# Minibinder design against a PqqD family protein

The target is a PqqD family protein from Microbacterium sp. BH-3-3-3.

Target sequence: MDMNSDHVLYKMAEIGWVRTGDVVYVTLPAQLRPFAVLQLSETGSAIWELVDGRRRISGIVAETARQWGIDEKDVADAVTSFADALVTQNVLGIRPE

Starting binder sequence: QNLIYILKNFPGRFVEDPEEVKKILRKIKEDFKKDPELLEEFKSKNPGPEGLKIMQKQLDSLQ

Predicted starting complex, target first:
């Protein structure tokens, strides 16, 4: 699935998630492994909170850069990798608009 | 520069060891007991009824 900075990320309706202790935990769709849990890193958890079904990937990059005080060019790959990994796992979805 | 290196690491880890998964789910269950506001956030922030059902089923299966 091709990542485009103009695509909008959204959380799939089939996941469950909670943030506690500054860590996001996500239950995966229970297709093959009903007890698997995704434990996001601190930075992954911060990016996760920006996925709201309205922000484009570029908007997530911009806000992540703002929150961490670093240039967008330095976070873009991290956000793109986050998106790609989680879309591949059916945790996040993408759409053009 | 350390923030850039941290951001380049994989965004998290998949926990598939059943005992480690159980420990995480028990922690979440206890956190819901201690913090009713956290439970309300869980109910309101999850994208739909299936996500709530999946997490609740996993929590219930800790027996």
């Amino acid at each position: 699935m091709d990542m485009n900075s103009d695509h909008v990320l959204y959380k799939m309706a089939e996941i469950g998630w909670v943030r506690t202790g500054d860590v996001v935990y996500v239950t995966l769709p229970a297709q093959l492994r009903p007890f698997a849990v995704l434990q996001l890193s601190e930075t992954g958890s911060a990016i996760w909170e920006l996925v709201d079904g309205r922000r484009r990937i570029s908007g997530i990059v911009a806000e992540t850069a703002r929150q961490w005080g670093i240039d967008e060019k330095d976070v873009a790959d991290a956000v793109t990798s986050f998106a790609d990994a989680l879309v591949t796992q059916n945790v996040l979805g993408i759409r053009p608009e | 520069q350390n923030l850039i290196y941290i951001l380049k690491n994989f965004p998290g880890r998949f926990v598939e060891d059943p005992e480690e998964v159980k420990k995480i789910l028990r922690k979440i269950k206890e956190d819901f007991k201690k913090d009713p506001e956290l439970l309300e956030e869980f109910k309101s922030k999850n994208p739909g009824p299936e996500g709530l059902k999946i997490m609740q089923k996993q929590l219930d299966s800790l027996q």

All structures and binding effects described here are computed predictions, not measurements.

## E50I and G51H

Upon mutating the binder with E50I and G51H, the complex is predicted to form less readily. In helix 3, I50 gives up contact with target E14. H51 packs along target A13 to G16 and hydrogen bonds there, but glycine's backbone-to-backbone bond with target A13 is lost. Neighboring loop contacts also go, suggesting that histidine crowds this spot. The template, meaning the best design so far, remains the starting binder.

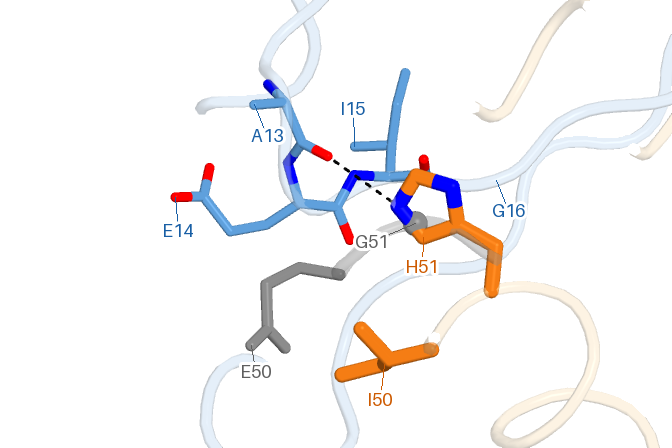
G51H and E50I beside target A13, E14, I15 and G16, with old side chains gray, new ones orange and target residues blue. Dashes in these pictures mark polar contacts in a single prediction; only those that persist from model to model count as bonds in the text.

## K27R and F32M

Should the binder carry K27R and F32M, its predicted affinity will fall. In helix 1, R27 gains a hydrogen bond to target Y25, while M32 rests against target V18 as phenylalanine did. These contacts do not explain the decline, though flexible methionine may support the fold less well than a ring.

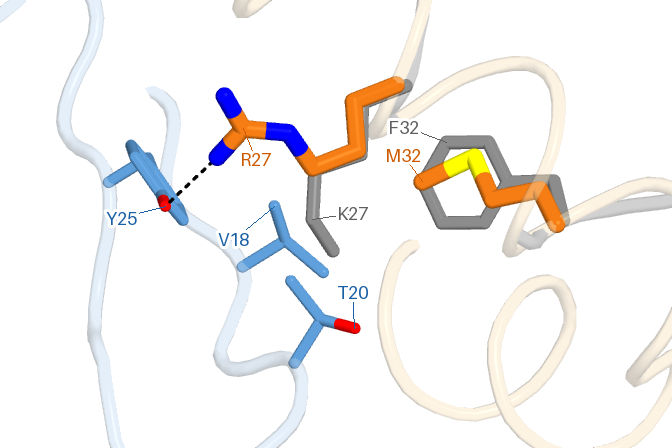
F32M and K27R near target V18, T20 and Y25.

## D31R and E50Q

D31R with E50Q is expected to weaken the complex. R31 preserves helix 1's hydrogen bond to target T20 but no longer packs against it, and Q50 only grazes target E14. Binder P47 leaves target K11 and M12, and binder G51 loses its backbone bond to target A13. New hydrogen bonds elsewhere apparently fail to compensate.

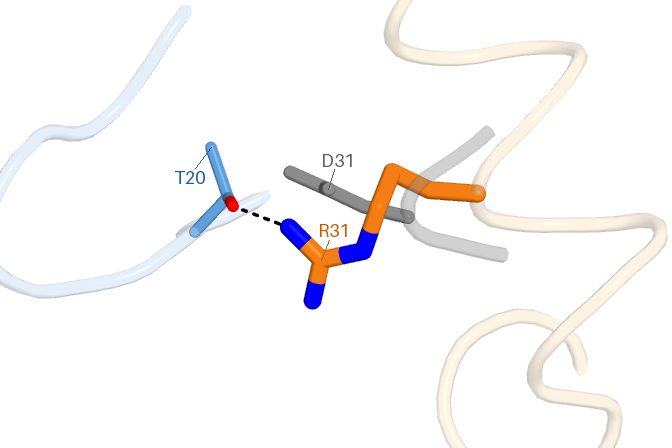
D31R beside target T20.

## F14Y and L38A

For F14Y and L38A, the computed binding verdict is strongly unfavorable. On the binder's strand, Y14 retains phenylalanine's contacts with target L28, L38 and Q89. In helix 2, A38 cannot reach target V18 and T20 as leucine did. Lost hydrophobic packing is a plausible cause, although a cost from tyrosine's added hydroxyl cannot be excluded.

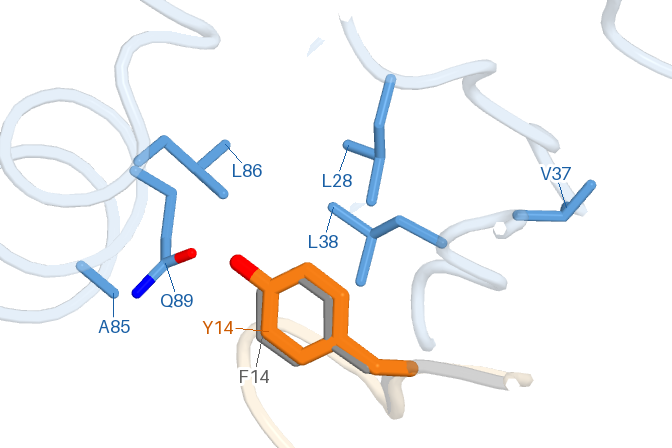
F14Y among target L28, V37, L38, A85, L86 and Q89.

## P11L and P47W

With P11L and P47W, the modelled complex forms less readily. L11 keeps the strand's backbone bonds to target S41 and enters a largely hydrophobic pocket of target T43, G44, I47, A78 and F82. However, loop residue W47 merely brushes target A13, whereas proline fitted against target K11, M12, A13 and I15. Binder G51 and M55 also lose contacts, so disruption here may outweigh any gain in the pocket.

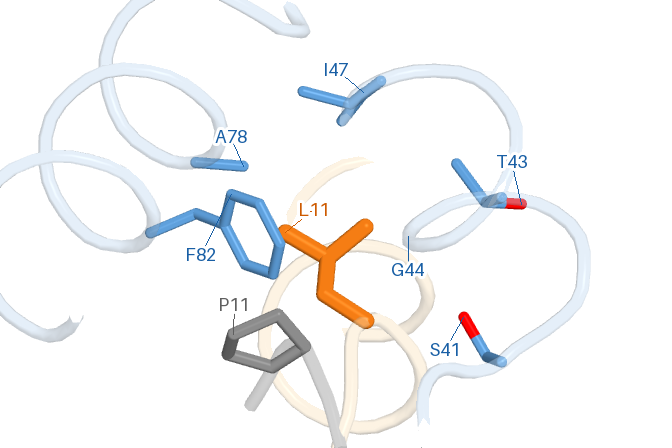
P11L with target S41, T43, G44, I47, A78 and F82.

## L7D and G12K

If the binder carries L7D and G12K, its affinity is expected to drop. Loop residue D7 loses leucine's contact with target T43, while K12 on the strand reaches target L38, where glycine made little contact. Placing charges near nonpolar surface may be costly, but the pairing leaves the cause unresolved.

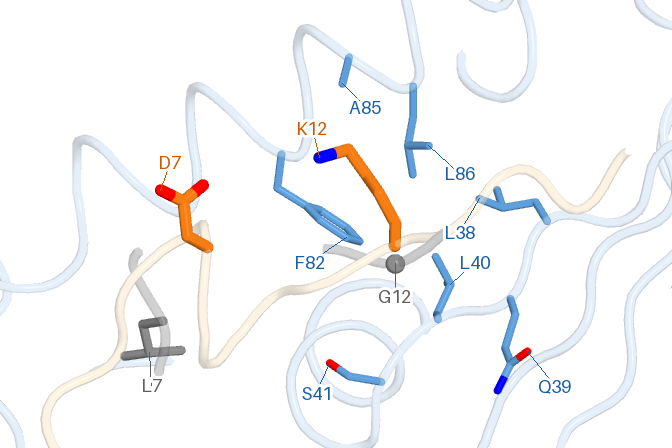
G12K and L7D with target L38 to S41, F82, A85 and L86.

## F42Y and E50S

Note that F42Y with E50S is expected to weaken binding. Y42 in helix 2 keeps contact with target W17 and V18 and adds G16, but S50 hardly reaches target E14. Binder P47 and G51 lose the same contacts as in the E50Q design, hinting that glutamate helps position this region.

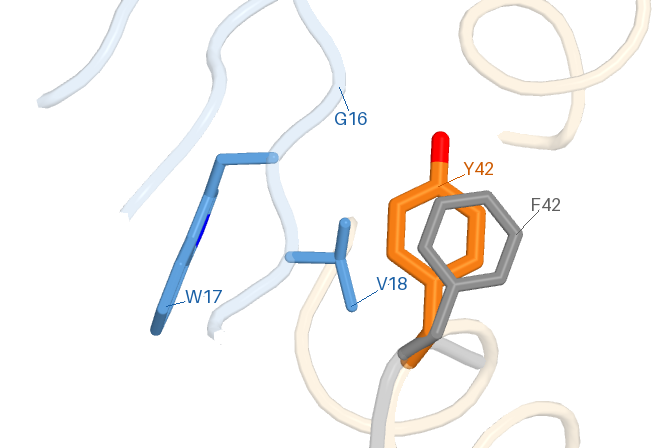
F42Y against target G16, W17 and V18.

## I28H and I54V

Looking at I28H and I54V, the predicted effect on binding is strongly unfavorable. In the template, I28 of helix 1 covers target V18 and Y25, and I54 of helix 3 touches target E14. This design cannot be placed reliably, so its contacts are unknown. Polar histidine may be a poor match for that hydrophobic patch.

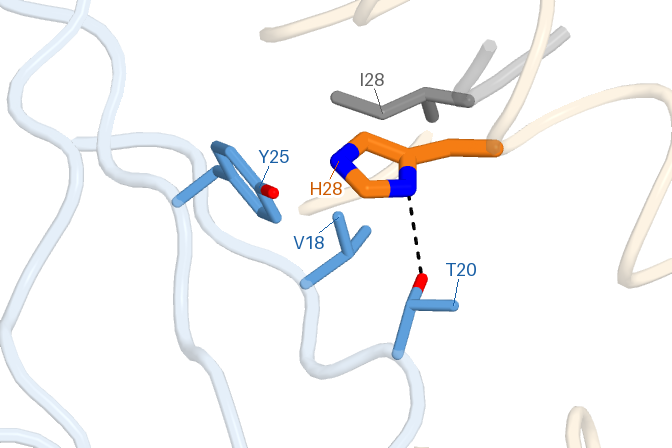
I28H near target V18, T20 and Y25.

## L7N and V21A

Upon introducing L7N and V21A, the complex is predicted to form more readily. Both sites lose contact: N7 leaves target T43, and A21 in helix 1 only skims target F35 and V37. Meanwhile, binder F10, P11 and V15 gain packing on target G44, A85 and V37, respectively. The benefit may therefore come indirectly, from the strand settling closer. This design becomes the template.

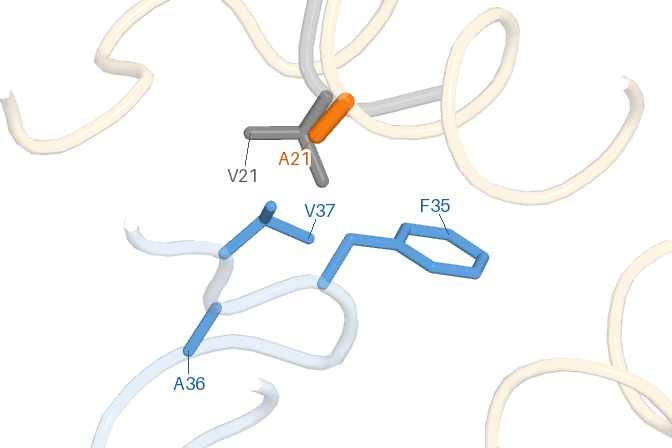
V21A beside target F35, A36 and V37.

## L25F and G51A

Should the new template take on L25F and G51A, its computed affinity will fall. F25 in helix 1 loses leucine's packing against target F35 and V37, despite being larger. A51 loses the backbone bond to target A13, as histidine did, which suggests that this position needs glycine's small size or backbone freedom. Neither mutation is kept.

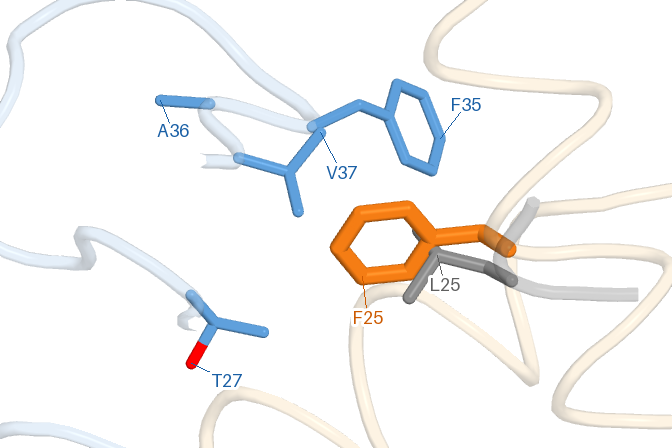
L25F with target T27, F35, A36 and V37.

## G12E and F42I

G12E with F42I is expected to leave the complex about as strong as before. E12 packs against target L38 and L86, and I42 against target V18, where the template's residues make only glancing contact. Losses may offset these gains: binder F10 leaves target T43 and I47, and binder P11 loses some hydrogen bonding to target S41. The template stays.

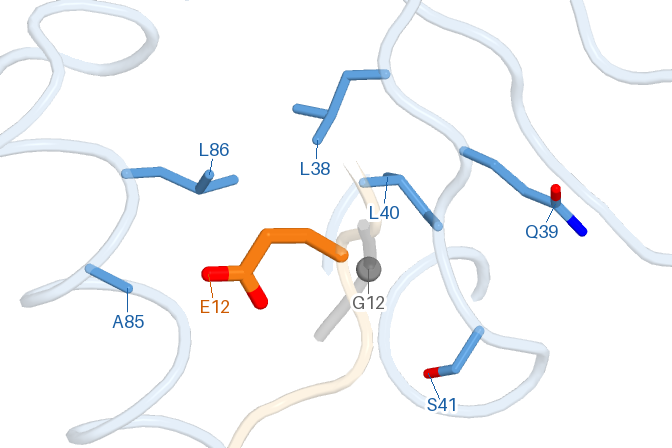
G12E near target L38 to S41, A85 and L86.

## R13P and L62M

For R13P and L62M, the modelled binding verdict is sharply unfavorable. The template's R13 pairs backbone to backbone with target Q39, and its L62 in helix 3 touches target F35. No dependable bound arrangement emerges for this design. Proline lacks an amide hydrogen and restricts the backbone, so it probably disrupts strand pairing, though L62M is not tested alone.

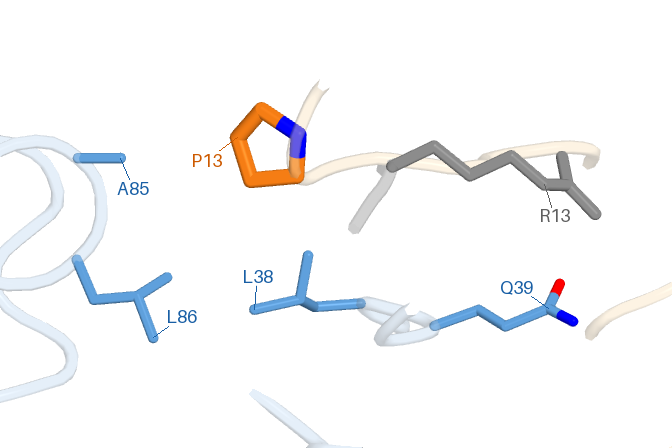
R13P, laid onto the template's pose, with target L38, Q39, A85 and L86.

## D31M and F32Y

With D31M and F32Y, the complex is predicted to form far less readily. In the template, D31 hydrogen bonds to target T20 and F32 rests on target V18. The mutant's placement is too uncertain to assign contacts. Methionine cannot reproduce aspartate's polar interactions, and tyrosine may bury a hydroxyl, so either could contribute.

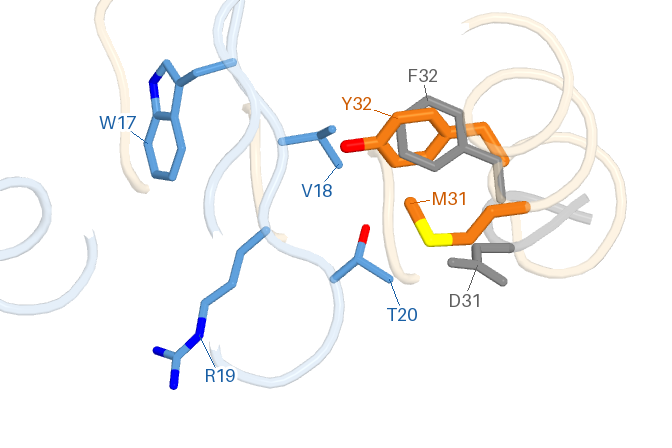
D31M and F32Y near target W17, V18, R19 and T20.

## P11F and I54T

Should the binder carry P11F and I54T, its predicted affinity will rise. F11 preserves the backbone bonds to target S41. Where proline lay against target F82, A85 and L86, the ring occupies the pocket of target T43, G44, I47, A78 and F82, much as leucine did. T54 trades packing on target E14 for a hydrogen bond to its backbone and lies along target T27 to P29. Both changes plausibly help, and this design becomes the template.

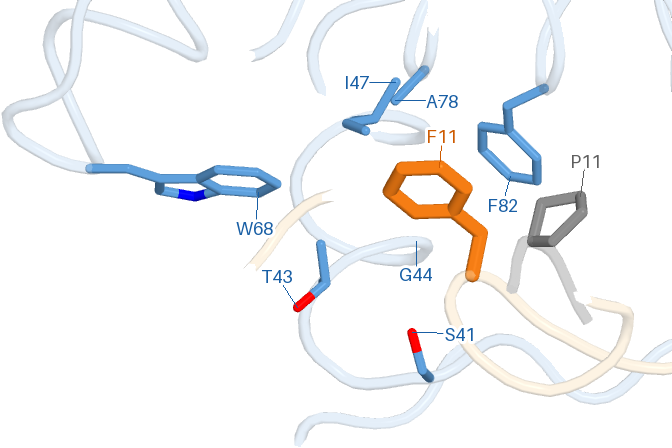
P11F among target S41, T43, G44, I47, W68, A78 and F82.

## I6Y and L52I

I6Y with L52I is expected to strengthen the complex. Loop residue Y6 keeps isoleucine's contact with target A78 but drops target S81. Position 52 in helix 3 has no lasting contact with the target before or after. The contacts do not account for the gain. Both mutations join the template.

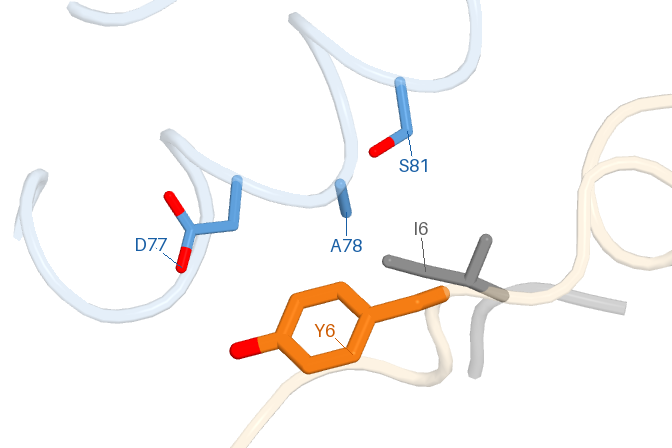
I6Y beside target D77, A78 and S81.

## I4F and E50G

Looking at I4F and E50G, the computed binding verdict is strongly unfavorable. Loop residue I4 lies on target W68 and I70, whereas F4 moves to target L40, F82, A85 and L86, suggesting a rearranged N-terminus. G50 removes a negative charge near target E14 but sacrifices packing there. Binder N46 also loses packing on target W17, and binder Q58 its bond to target A36. Neither mutation is kept.

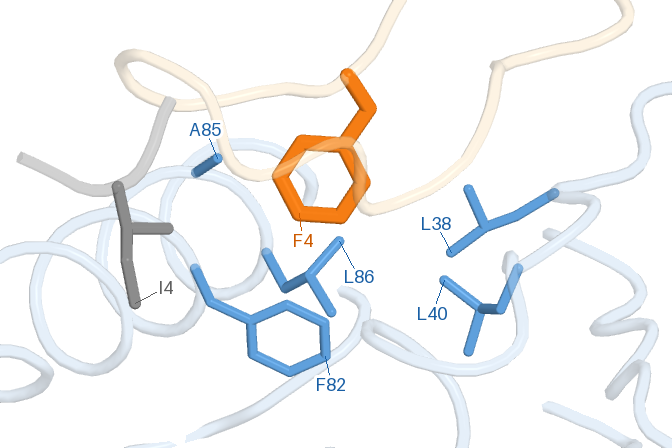
I4F, with the old binder laid onto the new pose, near target L38, L40, F82, A85 and L86.

## The resulting design

The best design carries I6Y, L7N, P11F, V21A, L52I and I54T. It is predicted to bind far better than the starting binder, and its interface is modelled with confidence.

Final sequence: QNLIYYNKNFFGRFVEDPEEAKKILRKIKEDFKKDPELLEEFKSKNPGPEGIKTMQKQLDSLQ

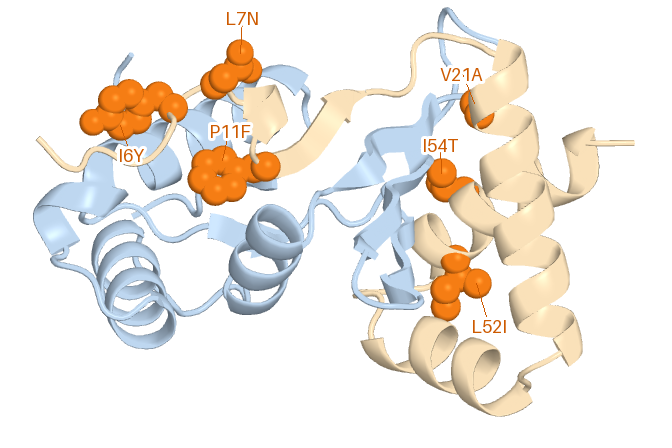
The final complex, with the target pale blue, the binder pale orange and side chains that differ from the start as orange spheres.

## What this target wants from a binder

The predictions favor a binder whose backbone at positions 11, 13 and 15 pairs with target S41, Q39 and V37. Hydrophobic side chains flank this pairing: binder F11 fills the pocket around target I47 and F82, binder F14 covers target L28 and L38, and binder I4 meets target W68 and I70.

On the helices, they favor nonpolar residues at binder positions 25, 28, 32, 38 and 42, facing target W17, V18, Y25, F35 and V37. Short polar side chains suit the hydrogen bonds from binder D31 to target T20 and from binder T54 to the target E14 backbone. Binder P47, E50 and G51 are best retained, as every design altering them fares worse, even though E50 sits near a like charge.

The predictions argue against proline at binder position 13, a polar residue at 28, a shortened side chain at 38 and bulky replacements at 4, 47 or 51. Because mutations come in pairs, each single-position preference remains an inference.